# Substitutions at the interface between an antibody Fv and an ester cyclase

The binder, an antibody Fv, covered the N-terminal helix of an ester cyclase from Actinomycetes, the turn and short helix after it, and a neighbouring loop and strand. VH lay mainly over the helices, and VL mainly over the loop.

Target sequence: MTSHSPAEVVRAINALRATGDFDAALRHIDPHSLDQGVASDRAQWRRKWEGILAGVPDFTVTTLHSIENGEWVANRYRITGTHTGDFFGQPPTGKRFEVMGMDMVRVVDGLLVEHWVVAEPF

Starting design: VH: EVQLVQSGAEVKKPGSSVKVSCKASGYTFSNYAISWVRQAPGQGLEWMGVIIPIFGTANYAQKFQGRVTITADESTSTAYMELSSLRSEDTAVYYCARGGEETPYYLEYWGQGTLVTVSS VL: NFMLTQPHSVSESPGKTVTISCTRSSGDVLGPFVQWYQQRPGSAPTTVIYEGDKRPSGVPDRFSGSIDSSSNSASLTISGLKTEDEADYYCQSRESGKGHPVFGGGTKLTVL

A model of the two together, with the target as the first chain:
């Protein structure tokens, strides 16, 4: 019905992930996506999100700013949570954190096709 | 500022359906989850489901799966909840509520409620 | 798959302090997932606490929230109690990931 900008698509993916409906969120990620320069698929995206929640059950992303050009959106985020579990090999600290992150995302036909992220460590 | 205005009260017969509207204003409708919550007379709050309008993706509480349909119309900034096969125990006030953008279950803003009475 | 248990009712005199508990039956209570809603008779609910201990703009600082990990509970505390605080209060939480929100059964606060 309504055509949506790259920023709107990315924010909606984040909102769907936040509901825990990973299948709904993944329908808006291309099955042959590029993640940090490496070929990826929906199963790898799901495993990434599951790994994040295993380490940080209260993981929260808040979009602070979006800048679009063509198929691309750059986003600045506030990322918060409590590091209570193993986070991709990093043992838990038990500490609540608030850090900054940024990504660049290419969206084609309503699908995330390419994603680059940097975030401050916690 | 942020407002959620719901359609008026309804009286329905058992076995029929009801469709309640929730018109949103004061924010970018497409990006914020809308939940539906009901409250039977003298009872507590009961979450029914949620929609994120941009993709039209809805999720329902198991109790209502198969009887509830939640939709959104971005062009009118309006969410709808339709409950079918109504029974007397469906008599309740039905609320829409808006979550935060990436925190969909923080129900920050509530509609005024719509009383649905199911009686013969 | 969890329940949130609240006392059915509490009462206290104007000017005093009341605490309403919200005990989670399974899984850890996590502050960032906890909200408290106030509902006056005949009115829609409003948020008085979000993310365990934060107040929305316009909510007086006499409303406070806290988390007690040892009892696996959240609490809403209202100090300087006023007659206008007489209402039903609901806690809400969810599971990490795919859990839908759950409300507590509600607590009727009477200001005597």
């Amino acid at each position: 019905m309504t055509s949506h900008s790259p920023a709107e698509v990315v924010r909606a993916i984040n909102a769907l992930r936040a509901t825990g409906d990973f299948d709904a969120a993944l329908r808006h990620i291309d099955p042959h996506s590029l993640d940090q320069g490496v070929a990826s698929d929906r199963a790898q995206w799901r495993r990434k999100w599951e790994g994040i929640l295993a380490g940080v059950p209260d993981f929260t992303v808040t979009t602070l700013h979006s800048i679009e050009n063509g198929e691309w959106v750059a986003n600045r985020y506030r990322i918060t949570g409590t590091h209570t579990g193993d986070f991709f090999g990093q043992p838990p600290t038990g500490k609540r954190f608030e850090v900054m992150g940024m990504d660049m995302v290419r969206v084609v036909d309503g699908l995330l096709v390419e994603h680059w992220v940097v975030a401050e460590p916690f | 500022e942020v407002q959620l205005v719901q359609s008026g009260a309804e009286v329905k017969k058992p076995g029929s359906s009801v469709k309640v509207s929730c018109k949103a204003s004061g924010y970018t409708f497409s990006n914020y989850a809308i939940s539906w919550v009901r409250q039977a007379p003298g009872q507590g709050l009961e979450w029914m489901g949620v929609i994120i309008p941009i993709f039209g993706t809805a999720n329902y509480a198991q109790k209502f799966q198969g009887r509830v349909t939640i939709t959104a119309d971005e062009s009118t900034s309006t969410a709808y909840m339709e409950l079918s096969s109504l029974r007397s125990e469906d008599t309740a006030v039905y609320y829409c509520a808006r979550g935060g953008e990436e925190t969909p279950y923080y129900l920050e803003y509530w509609g005024q409620g719509t009383l649905v009475t199911v009686s013969s | 798959n969890f329940m949130l248990t609240q006392p059915h009712s509490v009462s206290e005199s104007p000017g005093k302090t009341v605490t309403i508990s919200c005990t989670r039956s399974s899984g850890d209570v996590l502050g960032p997932f906890v909200q408290w809603y106030q509902q006056r008779p005949g009115s829609a609910p409003t948020t008085v606490i979000y993310e365990g201990d934060k107040r929305p703009s316009g909510v007086p600082d006499r409303f406070s929230g806290s988390i007690d990990s040892s009892s696996n509970s959240a609490s809403l505390t209202i100090s300087g109690l006023k007659t206008e605080d007489e209402a039903d209060y609901y806690c809400q939480s969810r599971e990490s990931g795919k859990g839908h929100p759950v409300f507590g059964g509600g607590t009727k606060l009477t200001v005597l």

All structures and binding outcomes here were predicted computationally, and none was measured. Binder residues are marked VH or VL and numbered sequentially along each chain. Each round was compared with the parent, the best design up to that point, and substitutions were carried forward only where stated.

## VL CDR3, VH CDR2 and VL CDR1

In round 1, the variant with K to F at VL position 98 was predicted to bind less avidly than the parent. The lysine had only grazed target T19 and G20, whereas the phenylalanine rested against target F22 and L53. Such hydrophobic contact is usually favorable, so the contacts did not explain the loss.

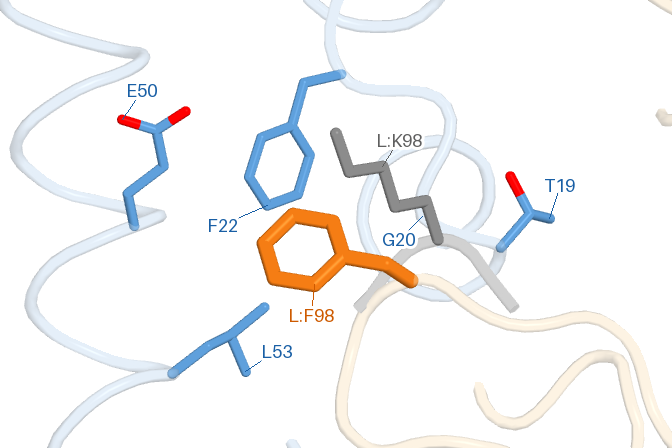
K to F at VL position 98, with the old side chain gray, the new one orange, and target T19, G20, F22, E50 and L53 blue. In every panel, a dashed line is a polar contact in that particular model; the text follows the consensus of the predictions, so the two can differ.

With F to T at VH position 55, T to S at VH position 103 and F to Y at VL position 33 in place, the round 2 binder was expected to bind far worse. VH F55 had covered target V9, A12, L16 and H28, VH T103 had brushed target T60, and VL F33 had lain against target P57 and D58. The variant could not be placed reliably, and no single substitution could be blamed.

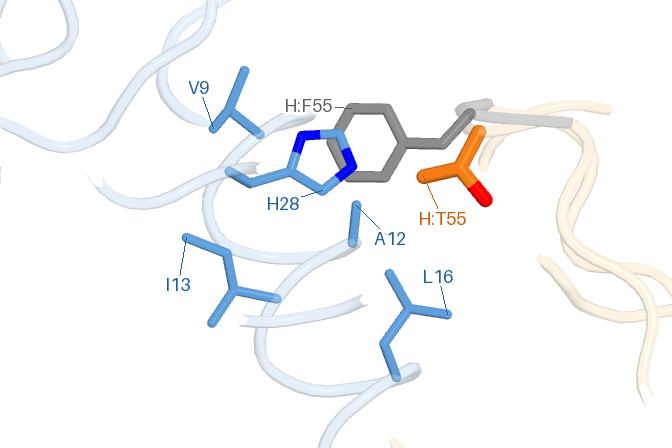
F to T at VH position 55, with target V9, A12, I13, L16 and H28.

Round 3, G to D at VL position 31, gave a binder modelled as far looser than the parent. The glycine had made no steady target contact, and the variant's binding mode was uncertain, leaving the loss unexplained.

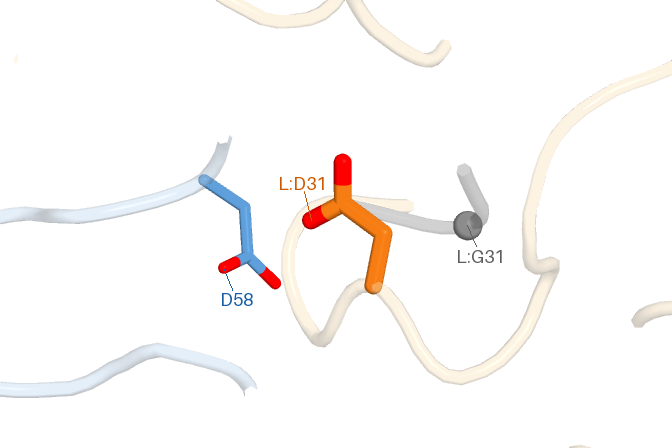
G to D at VL position 31, with target D58.

Compared with the parent, the round 4 binder carrying F to L at VH position 55 showed a large loss of predicted affinity. No dependable complex emerged. Leucine is hydrophobic but smaller, which suggested that the patch formed by target V9, A12, L16 and H28 needed the breadth of the phenyl ring.

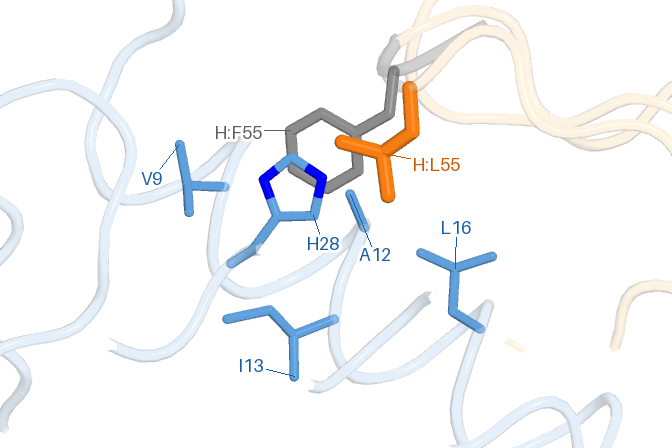
F to L at VH position 55, with target V9, A12, I13, L16 and H28.

The round 5 variant, D to S at VL position 28, was predicted to bind far less avidly. The aspartate had no consistent target partner, and the variant had no trustworthy placement. An effect on loop shape was possible, but the contacts offered no explanation.

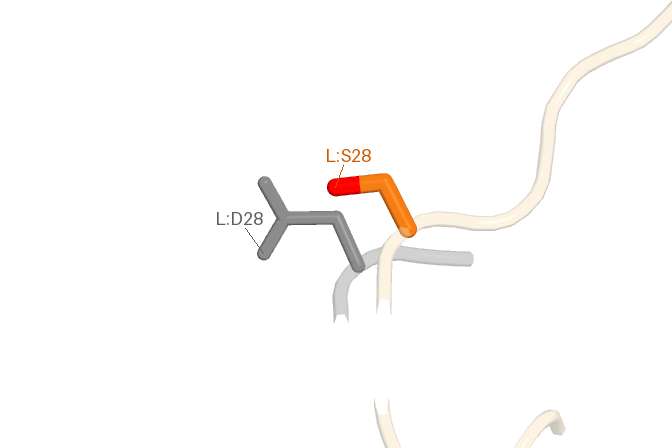
D to S at VL position 28, with no target residue near enough to draw.

## The tip of VL CDR3

With G to N at VL position 97 in place, the round 6 binder was expected to bind better, and it became the parent. The asparagine kept glycine's backbone hydrogen bond with target G20, added bonds to the backbone of target P57 and F59, and touched target L53 and D58. It probably helped by bridging separate target loops. Elsewhere, VH I52 gained target T19, VH F55 exchanged target L16 for H4, and hydrogen bonds from VH E74 to target H4 and VH E102 to target N14 disappeared.

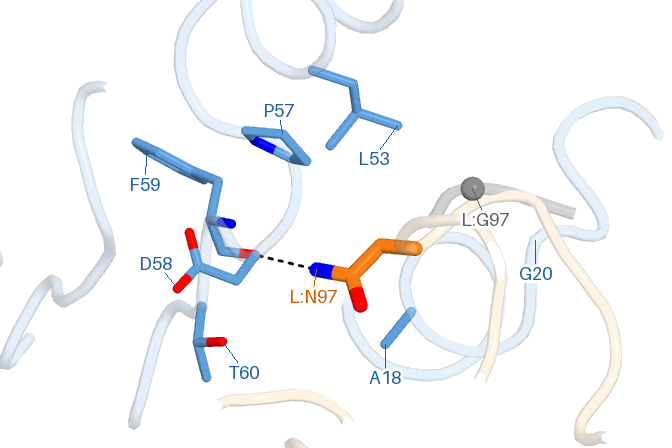
G to N at VL position 97, with target G20, L53, P57, D58 and F59.

Round 7 repeated K to F at VL position 98, giving a binder modelled as looser than the new parent. Here the lysine had contacted target F22 and formed a salt bridge with target E50. Phenylalanine traded these for target L53, while VL N97 lost target G20 and L53, suggesting that the ring disturbed its neighbour.

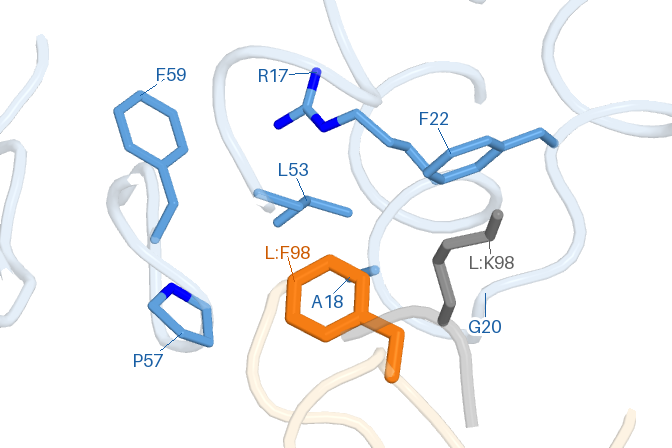
K to F at VL position 98, with target G20, F22, L53, P57 and F59.

Relative to the parent, the round 8 binder carrying G to R at VL position 99 showed a large drop in computed affinity. The glycine had only skimmed target T19, and the variant could not be positioned with confidence. The loop may have needed glycine's small size or flexibility.

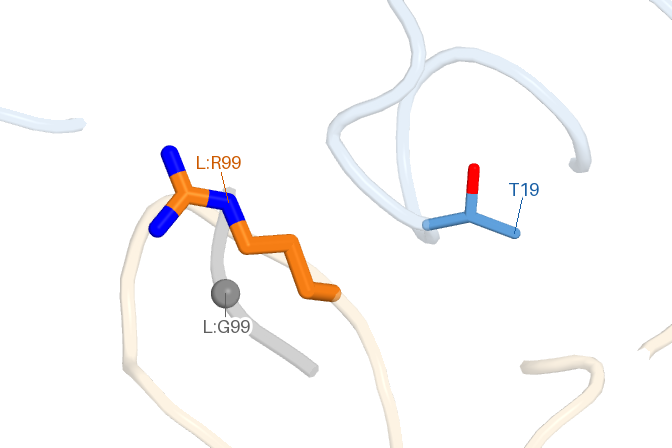
G to R at VL position 99, with target T19.

## The VH loops over the target helices

In round 9, the variant with Y to R at VH position 105 was predicted to bind far less avidly. The tyrosine had leaned on target T19 and hydrogen-bonded to its backbone. No reliable arrangement emerged for arginine, whose flexible, charged side chain was presumably a poor replacement for a ring.

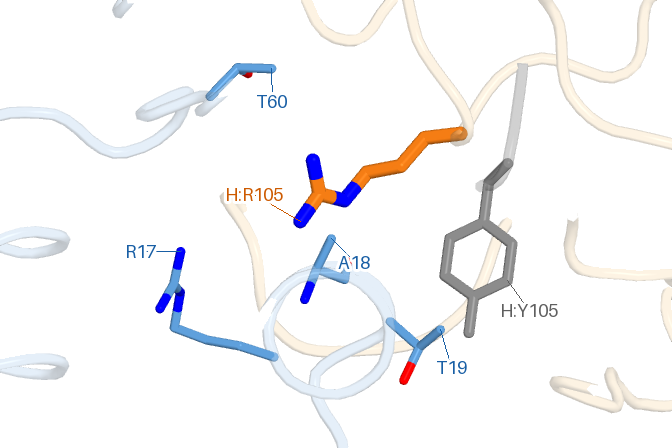
Y to R at VH position 105, laid onto the parent's pose, with target R17, A18, T19 and T60.

With Y to L at VH position 105, the round 10 binder was expected to bind worse. Leucine lost the hydrogen bond and scarcely reached target T19, and among other shifts VH I52 also lost that residue. Poorer coverage of the threonine was a plausible cause.

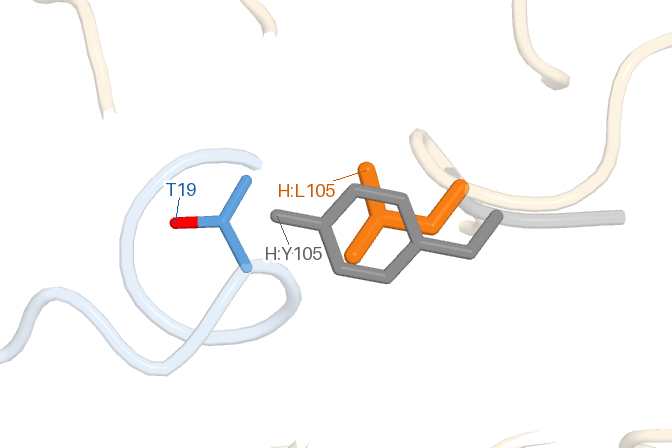
Y to L at VH position 105, with target T19.

Round 11 combined I to L at VH position 52, F to L at VH position 55 and N to I at VL position 97, giving a binder modelled as far looser. VH I52 had contacted target A15, L16 and T19, and VL N97 had bridged the target loops. The new contacts were uncertain. The VH 55 substitution had been damaging alone and might have sufficed, so the others could not be judged.

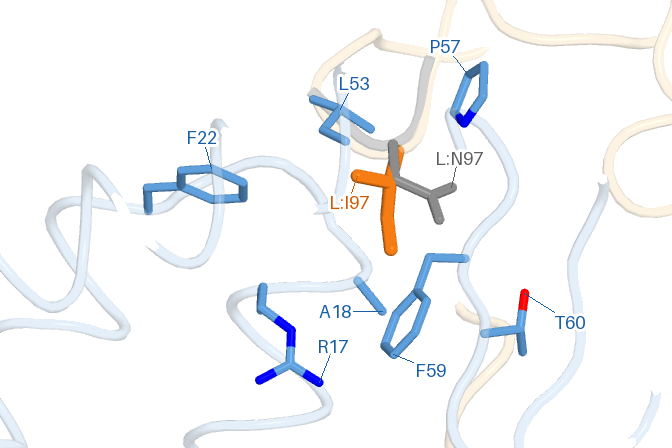
N to I at VL position 97, with target F22, L53, P57 and F59.

Against the parent, the round 12 binder carrying F to Y at VH position 55, T to R at VH position 57 and A to N at VH position 58 showed a large loss of predicted affinity. VH F55 had covered target H4, V9, A12 and H28, VH T57 had met target L16, and VH A58 had grazed target D21. Larger, more polar residues may have suited this mostly nonpolar surface poorly, but the variant lacked a credible placement and the effects were not separable.

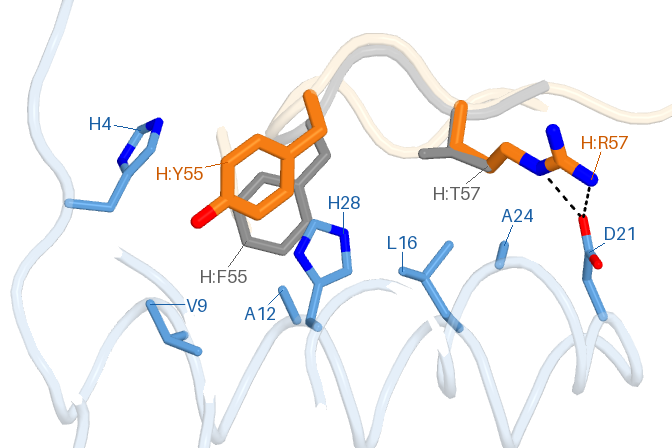
F to Y at VH position 55 and T to R at VH position 57, with target H4, V9, A12, L16, D21, A24 and H28.

## The CDR3 loops and their surroundings

The round 13 variant, K to M at VL position 98, was predicted to bind about as well as the parent, which was retained. Methionine kept target F22 and exchanged the salt bridge with target E50 for contact with target L53. A flexible, unbranched side chain appeared to matter more than charge.

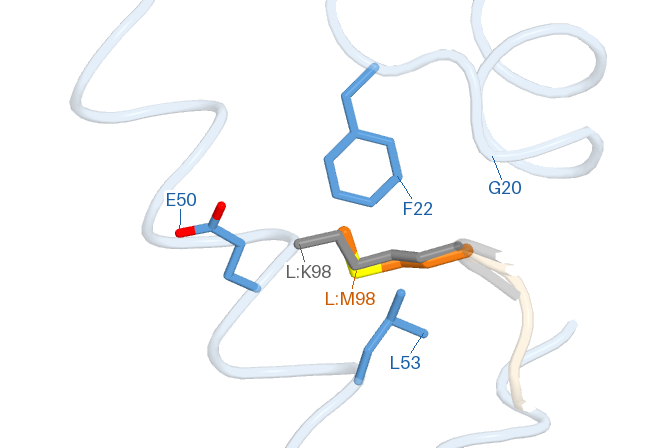
K to M at VL position 98, with target G20, F22, E50 and L53.

With S to N at VH position 30, Y to F at VH position 105 and H to L at VL position 100, the round 14 binder was expected to bind better, and it became the parent. VH F105 stayed against target T19 without tyrosine's hydrogen bond, suggesting that the ring was the important feature. VH N30 lightly touched target H4 and E8, and VL L100 brushed target T19, where their predecessors had made no steady contact. Hydrogen bonds formed from VH E74 to target H4 and from VH E102 to the target T62 backbone, while some packing against target V9, P57 and D58 was lost. No single substitution could be credited.

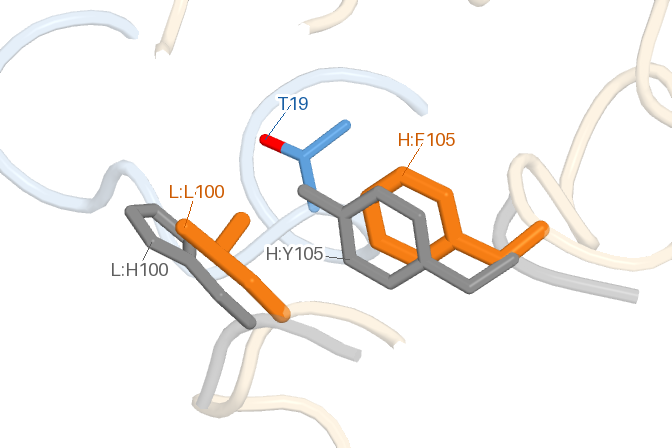
Y to F at VH position 105 and H to L at VL position 100, with target T19.

Round 15 combined Y to Q at VH position 106, G to D at VL position 31 and K to F at VL position 98, giving a binder modelled as looser than the parent. Neither residue at VH 106 steadily engaged the target. VL D31 gained a salt bridge with target R96, and VL F98 added target E50 to lysine's contacts with target F22 and L53. However, VH E102 lost its bond to the target T63 backbone. Both VL substitutions had been unfavorable alone, so either may have contributed.

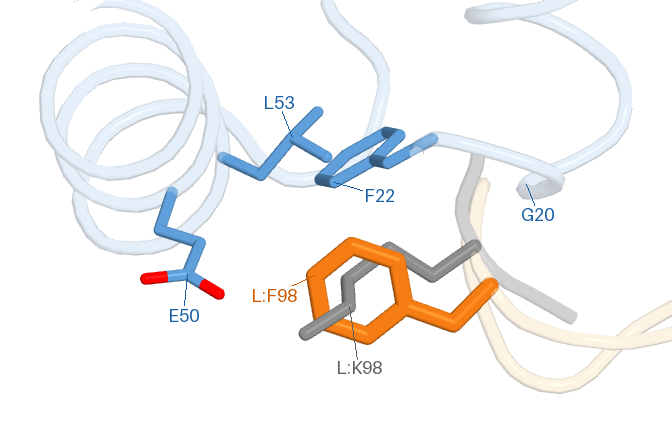
K to F at VL position 98, with target G20, F22, E50 and L53.

## The whole interface

The best design came from round 14 and carried VH N30, VH F105, VL N97 and VL L100. It was predicted to bind far better than the starting design, with a confidently modelled interface.

Final design: VH: EVQLVQSGAEVKKPGSSVKVSCKASGYTFNNYAISWVRQAPGQGLEWMGVIIPIFGTANYAQKFQGRVTITADESTSTAYMELSSLRSEDTAVYYCARGGEETPFYLEYWGQGTLVTVSS VL: NFMLTQPHSVSESPGKTVTISCTRSSGDVLGPFVQWYQQRPGSAPTTVIYEGDKRPSGVPDRFSGSIDSSSNSASLTISGLKTEDEADYYCQSRESNKGLPVFGGGTKLTVL

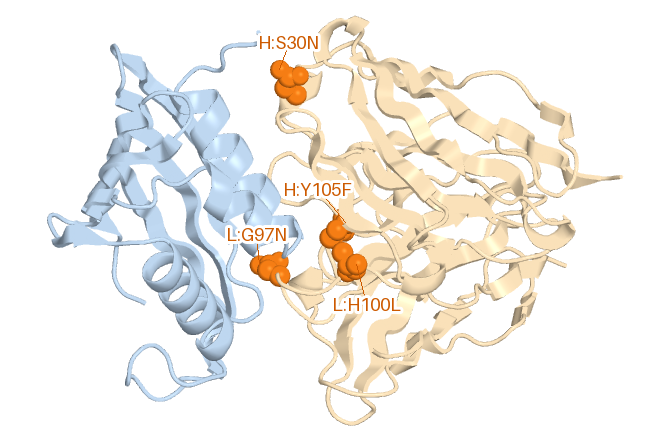
The final complex, with the target pale blue, the binder pale orange, and side chains differing from the start as orange spheres.

The predictions favored hydrophobic cover of the target helices by VH I52, I54 and F55, and an aromatic ring at VH 105 against target T19. They favored asparagine at VL 97, bonded to exposed target backbone, beside a flexible lysine or methionine at VL 98. Other contacts persisted but were never tested alone: VH N59 with target D21, VH E101 with target R11, VH E102 with target T63, and VL F33 with target P57 and D58.

The predictions disfavored leucine at VH 55, leucine or arginine at VH 105, and phenylalanine at VL 98. They also favored keeping VL D28, G31 and G99, where the single substitutions tried were very costly although these residues made little or no target contact.